# Tuning a minibinder against a nematode kinase

An isoleucine juts from an exposed strand of serine/threonine-protein kinase 1 from Rhabditida, right where a helix and a strand of a 64-residue minibinder close over it. Every structure and binding outcome here is computed, and nothing has been measured.

Target: MRSNVSAWAIVEEHKVPLEIALLYHCRAIKGVVSMLDWFERPDGYIIVMERPKPACDLFDFISDRGALDEPVARALFKQIVLTTIGCARKRVVHRDIKDENIIIDTTTGKLKLIDFGSGAFLDPAKPKFVDFEAYID

Starting binder: MRRYEVGNITVVLRRGRLKIYVPDDIPLDISDAIEILVALSDGPITTDEAEIAGRDYTLVLRKL

Modelled complex:
Amino acid sequence: MRSNVSAWAIVEEHKVPLEIALLYHCRAIKGVVSMLDWFERPDGYIIVMERPKPACDLFDFISDRGALDEPVARALFKQIVLTTIGCARKRVVHRDIKDENIIIDTTTGKLKLIDFGSGAFLDPAKPKFVDFEAYID
Amino acid sequence: MRRYEVGNITVVLRRGRLKIYVPDDIPLDISDAIEILVALSDGPITTDEAEIAGRDYTLVLRKL
Repeated sequence: MRSNVSAWAIVEEHKVPLEIALLYHCRAIKGVVSMLDWFERPDGYIIVMERPKPACDLFDFISDRGALDEPVARALFKQIVLTTIGCARKRVVHRDIKDENIIIDTTTGKLKLIDFGSGAFLDPAKPKFVDFEAYID
Repeated sequence: MRRYEVGNITVVLRRGRLKIYVPDDIPLDISDAIEILVALSDGPITTDEAEIAGRDYTLVLRKL
């Protein structure tokens, strides 16, 4: 999976790494991890994120429990879909949704999407007509 | 997946991602967490990203 580490965008008149801009645009979406701060480095950047207590990634959650029963899986899937829709309304697409990139609060069952490093802003020149032209080049 | 325990700290290497879990009873401020991430990213483990998870926050390092 390619990282967009060298890509950038403008946020409030400042040039920031693309991943930071994506997180900023999605900051109000409950199913997206809360970015608290970030730090520029000569060889990359560091993101500080709020961590639910207790939490683990969804890969570990499933590994510890085995196959999830259908009502649980459906509830988790519904959260992921709603979060994805929220991001799209902010014109952000994650592009790497998988169990390793989802954190679950094991007390509440609430999910948070992490790792926008492969994400992008939706192309204004190719609007929501993703049905046949936006992806095909 | 490779898993190591160094005292109370757990280190996991999975699919090129380095994850460090610090127990809640070990205080770890952000500057200490940054120092650890940088030190590990400069070591023999070749990875594009590393993270360290503490009590209240997670730090993620992305490298060029």

That isoleucine is target I46. The binder's fifth strand runs alongside it, making backbone hydrogen bonds to target Y45, I47 and M49, while its helix covers target F39 and R41. Each mutant adds swaps to the incumbent, the best design so far.

## 1. R14S and L64I

Q: Binder R14, on strand 2, forms salt bridges with target D57, D60 and E100. Terminal L64 rests on target V5, S6 and D43. Are these swaps predicted to be beneficial?

A: No, they look inconsequential, and the starting design stays. S14 has no steady partner, while I64 keeps the backbone bond to target D43. Those salt bridges appear dispensable.

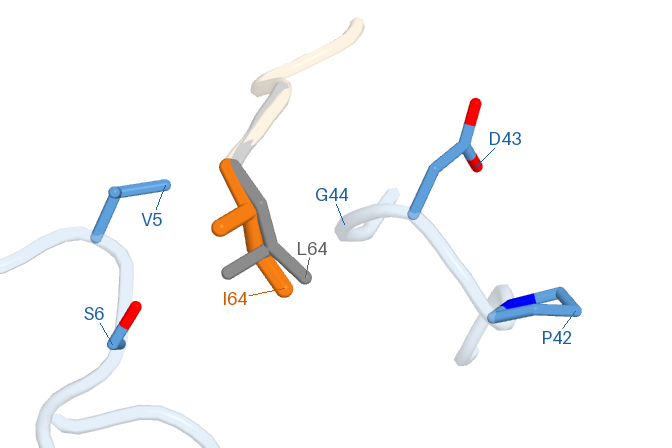
L64I is shown near target V5, S6 and D43, with the old side chain gray, the new one orange and target residues blue. Dashes in these pictures mark polar contacts in a single prediction; a bond that most other predictions lack is treated as absent in the text.

## 2. R55D and K63L

Q: Binder loop residue R55 lies against the similarly charged target K53, and K63 grazes target V5, D43 and G44. Does this mutant enhance predicted binding?

A: No, it reduces it. L63 meets target R2 and I46, but D55 hardly reaches target K53, and the binder shifts, losing its salt bridges to target D57. That shift may outweigh any relief from repulsion.

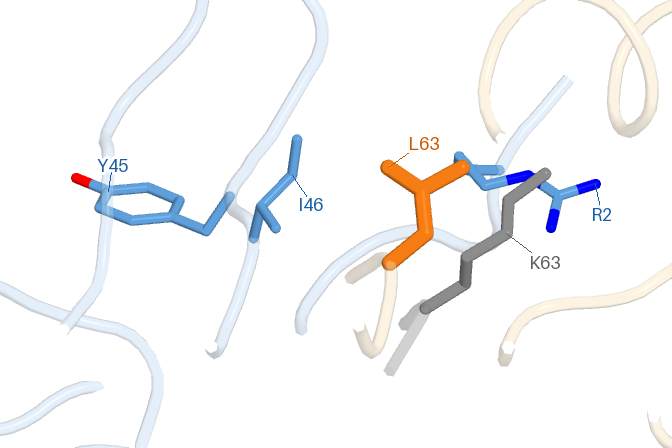
K63L appears beside target R2, Y45 and I46, with the old binder laid onto the new pose.

## 3. L59Y, V60W, L61V and L64E

Q: Along strand 5, binder L59, V60 and L61 cover target I46, V48 and M49, with L64 on target V5 beyond them. Is this mutant worth synthesizing for tighter binding?

A: No, it is predicted to bind far worse. No reliable complex emerges. Resizing neighbouring side chains may disrupt the strand pairing, though no single swap can be blamed.

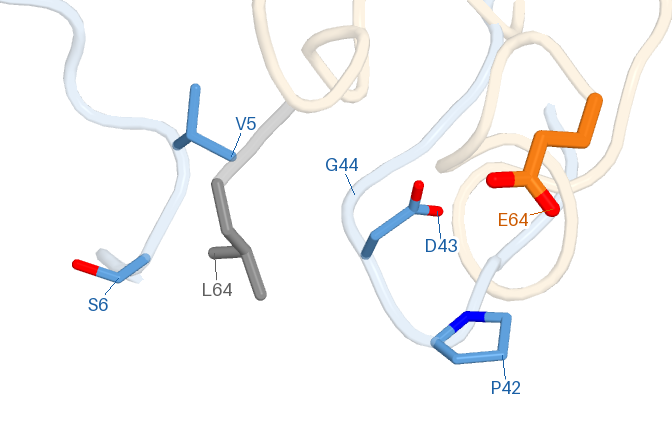
L64E is overlaid on the incumbent's pose near target V5, S6 and D43.

## 4. I34M and R62F

Q: Binder helix residue I34 touches target F39 and I46, while R62 on strand 5 pairs with target E19 and D115. Can these swaps be expected to help?

A: No, they are detrimental in the model. M34 keeps the same partners, and F62 nestles against target V5, P17, Y45 and I47. The new packing probably cannot repay the lost salt bridges.

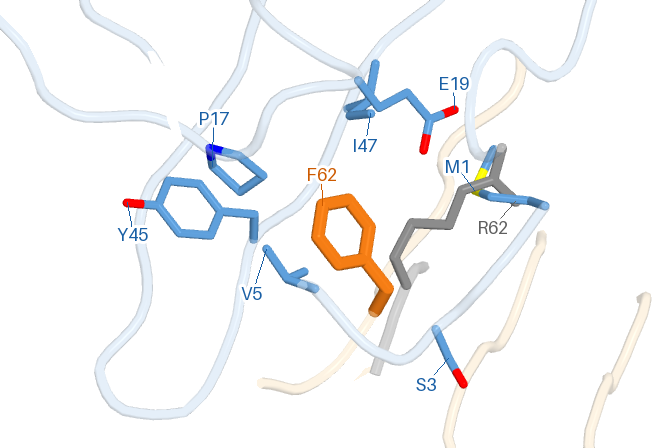
R62F is shown among target V5, P17, E19, Y45 and I47.

## 5. Y21A and I30V

Q: Binder Y21, on strand 3, brushes target D60, and helix residue I30 leans on target F39. Does trimming both enhance modelled binding?

A: No, it is essentially unaltered. A21 makes no lasting contact and V30 still reaches target F39, so little of value seems lost.

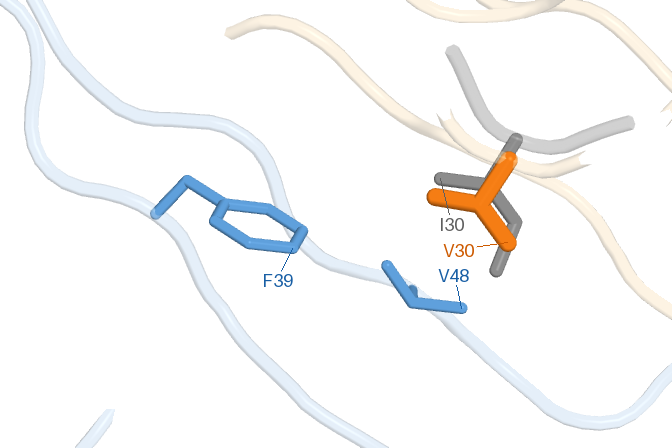
I30V is shown beside target F39 and V48.

## 6. V38A and D56T

Q: Binder helix residue V38 meets target R41. Loop residue D56 bonds to the backbone of target R51 and pairs with target K53. Is this mutant worth making?

A: No, predicted binding is far worse, with no dependable pose. Threonine lacks aspartate's charge and alanine offers less packing surface, so either loss could matter.

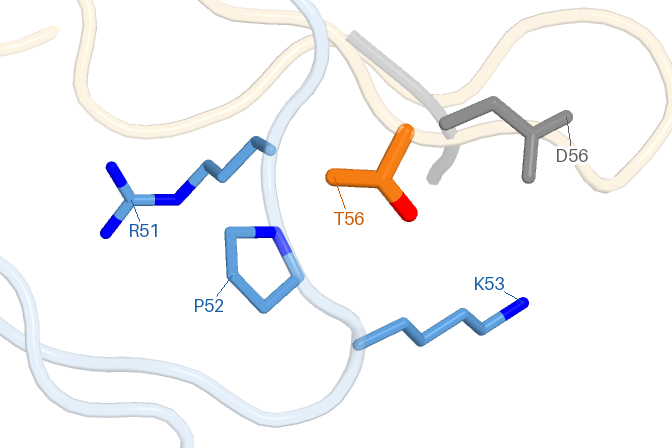
D56T is shown with target R51, P52 and K53.

## 7. Y57D and L64T

Q: Binder Y57, on strand 5, skims target V48 through R51, and L64 sits against target V5, S6 and D43. Are these swaps beneficial in the model?

A: No, they are highly detrimental, leaving the binder's placement uncertain. Aspartate forms strands poorly and would lie near target E50, which might unsettle the pairing.

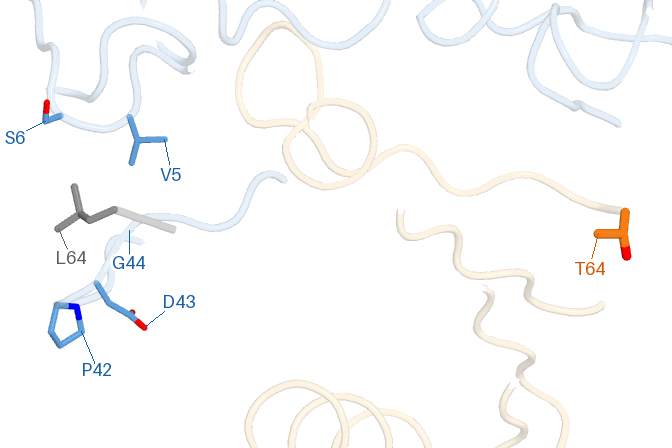
L64T is superimposed on the incumbent's pose by target V5, S6 and D43.

## 8. V6I, R14E, P27A and A53K

Q: Binder V6 and P27 have no steady partners, R14 faces target D57, D60 and E100, and A53 on strand 4 touches target R51. Does this mutant enhance computed binding?

A: No, it reduces it sharply, and no convincing pose remains. Both E14 and K53 on the binder would face like charges, making repulsion a plausible cause.

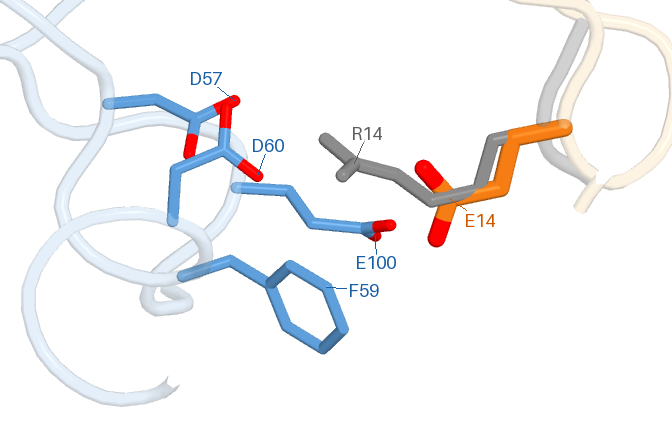
R14E is laid onto the incumbent's pose near target D57, F59, D60 and E100.

## 9. V60F and K63F

Q: Binder V60 bonds to the backbone of target I47 and rests on target M49, while K63 only grazes target V5, D43 and G44. Does this aromatic pair merit synthesis?

A: No, it is expected to bind far worse. The model cannot place it reliably. A ring at position 60 may crowd the paired strands, although K63F could contribute.

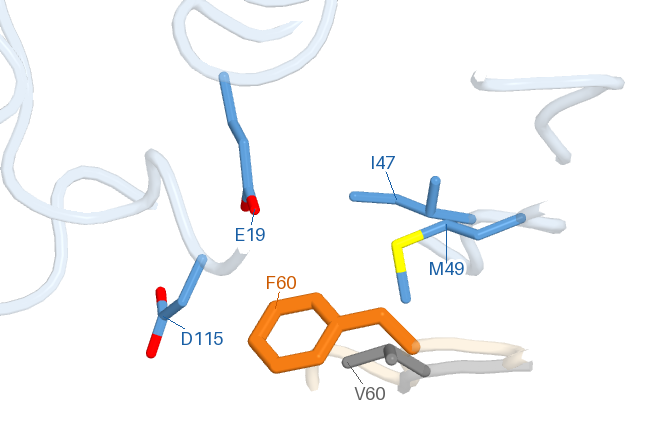
V60F is overlaid on the incumbent's pose beside target I47 and M49.

## 10. R15I, I34V, R55L and L59A

Q: Binder loop residues R15 and R55 touch target E100 and K53 respectively, while I34 and L59 flank target I46. Are these swaps predicted to aid engagement?

A: No, they look severely detrimental, and no trustworthy pose results. Shrinking both I34 and L59 probably loosens the hydrophobic patch, while R15I removes a salt bridge.

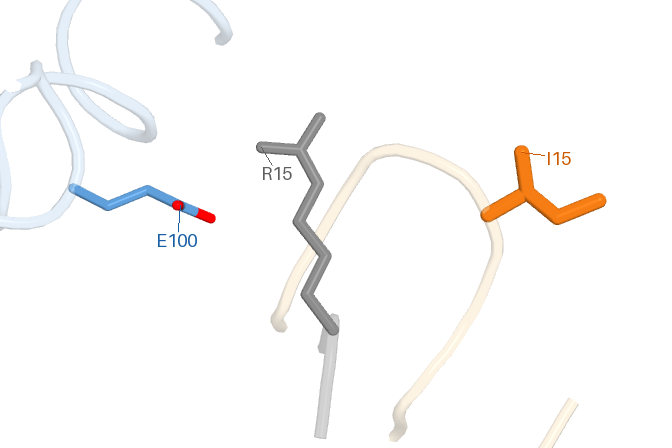
R15I is placed on the incumbent's pose next to target E100.

## 11. V38R, R55Q, D56E and V60W

Q: Binder V38 contacts target R41, R55 and D56 contact target K53, and V60 contacts target M49. Does this mutant enhance predicted binding?

A: No, it greatly reduces it, and the pose is unresolved. R38 would confront another arginine, and position 60 again carries a bulky ring. Either could be responsible.

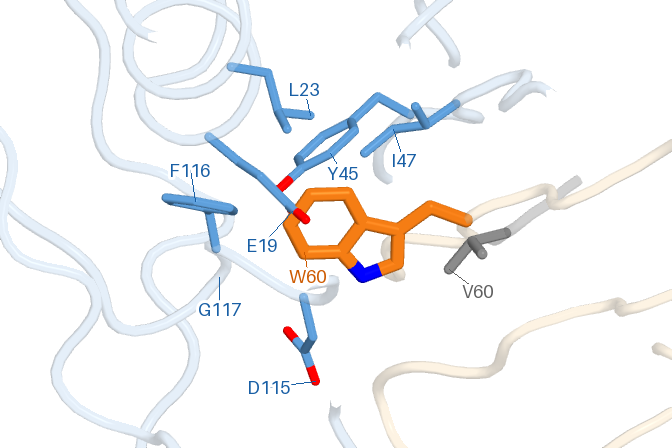
V60W is laid onto the incumbent's pose among target E19, Y45, I47 and D115.

## 12. I9A, I45E, A53E and L61Y

Q: Binder I9 and I45 lack steady contacts, A53 touches target R51, and L61 touches target I46. Is this mutant worth synthesizing for tighter binding?

A: Yes, likely so: predicted binding improves, and all four swaps enter the new incumbent. E53 forms a salt bridge with target R51. Y61 keeps target I46, lies against target R41 and hydrogen-bonds to target D43. Binder L37 also reaches target I46, and D24 pairs with target R51. Matching charge and adding a polar-tipped ring both plausibly help, but neither is tested alone.

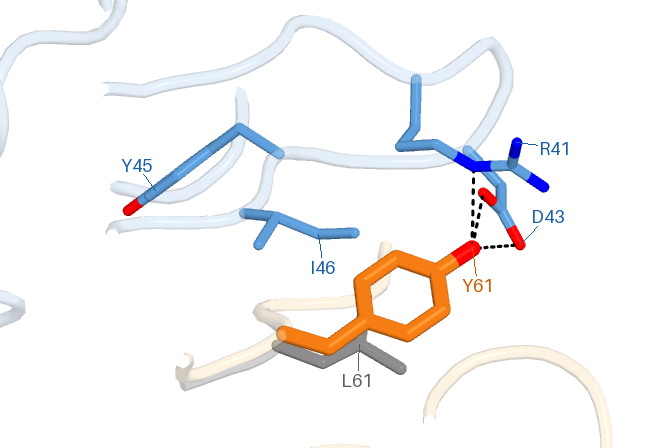
L61Y is shown with target R41, D43, Y45 and I46.

## 13. I34K, G54F, Y57F and V60Q

Q: In this incumbent, I34 covers target F39 and I46, loop residue G54 bonds to target R51, Y57 meets target V48, and V60 meets target M49. Are these swaps computed to be beneficial?

A: No, they look inconsequential and are dropped. K34 and Q60 keep their predecessors' contacts, F54 grazes target R51, and F57 moves to target L36. Flexible polar side chains can apparently supply packing through their carbon stems.

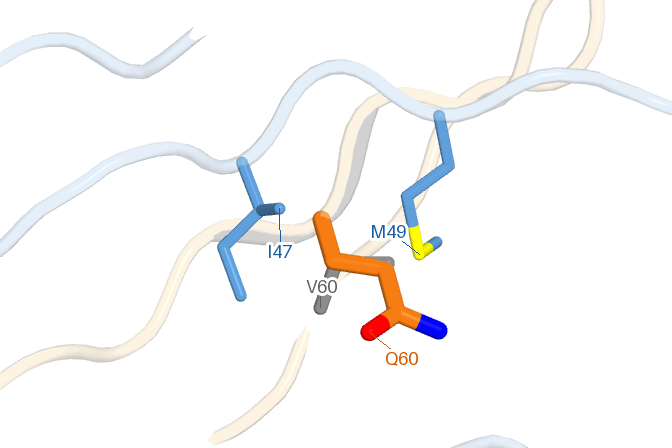
V60Q is shown against target I47 and M49.

## 14. K19R, V38Q, R55Q and L64W

Q: Binder K19, on strand 3, brushes target D57, and V38 meets target R41. R55 makes backbone bonds with target R51 and K53, and L64 covers target V5, S6 and D43. Does this mutant enhance modelled binding?

A: No, it reduces it substantially. Yet R19 pairs with target D57, Q38 hydrogen-bonds to target R41, and W64 spreads onto target G44 and Y45. Losses may outweigh these gains: binder positions 54 and 55 give up their backbone bonds, and L37 leaves target I46.

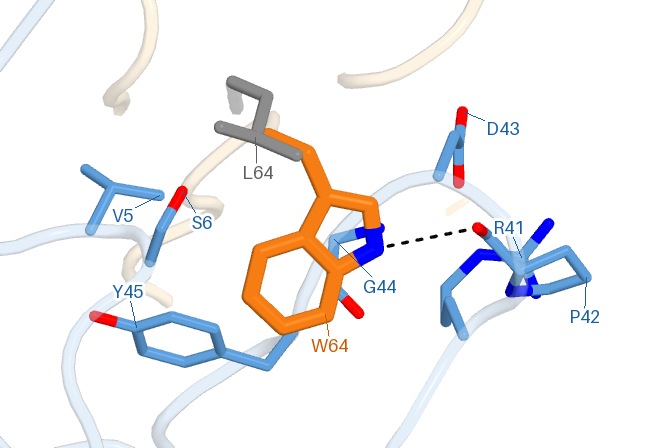
L64W is shown near target V5, S6 and R41 through Y45.

## 15. R17L and L64A

Q: Binder R17, on strand 3, engages target N101 and D115, while L64 lies on target V5, S6 and D43. Is this mutant worth making?

A: Probably not, as predicted binding looks unchanged. L17 loses both partners, and A64 retains only the backbone bond to target D43. Neither original side chain seems essential.

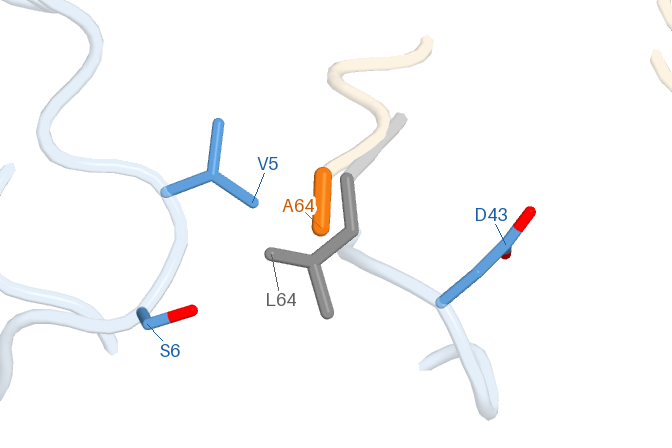
L64A is shown beside target V5, S6 and D43.

## 16. R17Q and Y61F

Q: Binder R17 reaches target N101 and D115. Y61 rests on target R41 and I46 and hydrogen-bonds to target D43. Can these swaps be expected to benefit engagement?

A: No, they are inconsequential in the model. Q17 has no stable contact, and F61 loses the hydrogen bond but fits against target R41, D43, G44 and I46. The ring may matter more than its hydroxyl.

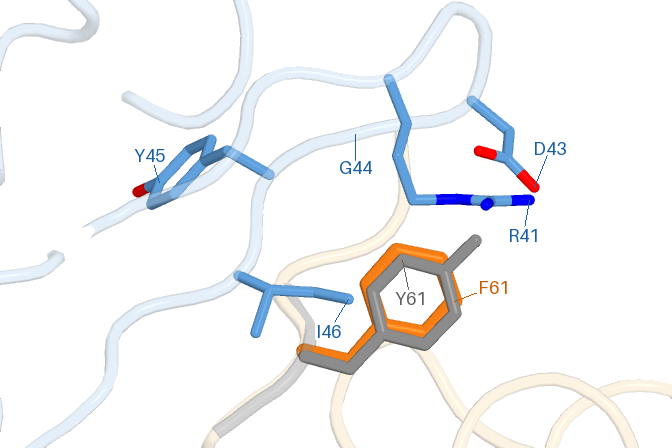
Y61F is shown among target R41, D43, G44 and I46.

## 17. L13R and D24H

Q: Binder L13, on strand 2, has no steady partner, while loop residue D24 forms salt bridges with target R51 and K53. Does this mutant enhance predicted binding?

A: Yes, it does, and both swaps join the incumbent. R13 makes no lasting contact and H24 merely brushes target R51, so the contacts do not explain the gain.

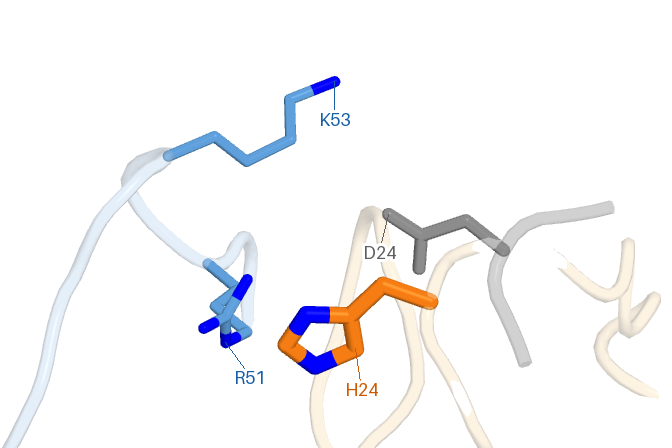
D24H is shown near target R51 and K53.

## The resulting design

The best design carries I9A, L13R, D24H, I45E, A53E and L61Y. It is predicted to bind far better than the start, with a confidently modelled interface.

Final binder: MRRYEVGNATVVRRRGRLKIYVPHDIPLDISDAIEILVALSDGPETTDEAEIEGRDYTLVYRKL

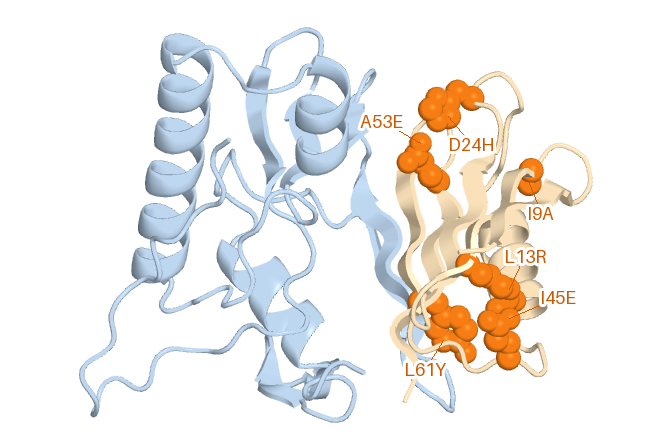
The final complex shows the target in pale blue and the binder in pale orange, with changed side chains as orange spheres.

## What this target wants

The predictions favor a binder that extends the target's sheet, with the backbones of D56, T58, V60, R62 and L64 pairing along target R51 to D43. Around target F39, I46 and V48, they favor packing from binder I30, I34, L37 and L59, although lysine can serve at 34. An aromatic ring suits position 61, and valine suits 38.

The best-ranked design also matches charges along this edge: binder R62 faces target E19 and D115, E53 faces target R51, and D56 faces target K53. The salt bridges from binder positions 14, 17 and 24 appear optional, and position 64 tolerates alanine or isoleucine.

Because swaps come in groups, the warnings are tentative. The predictions disfavor mutants that put aromatics at binder position 60, replace V38, D56, L59 or R62, place aspartate at 57, or introduce like charges opposite target R51 and the acidic patch.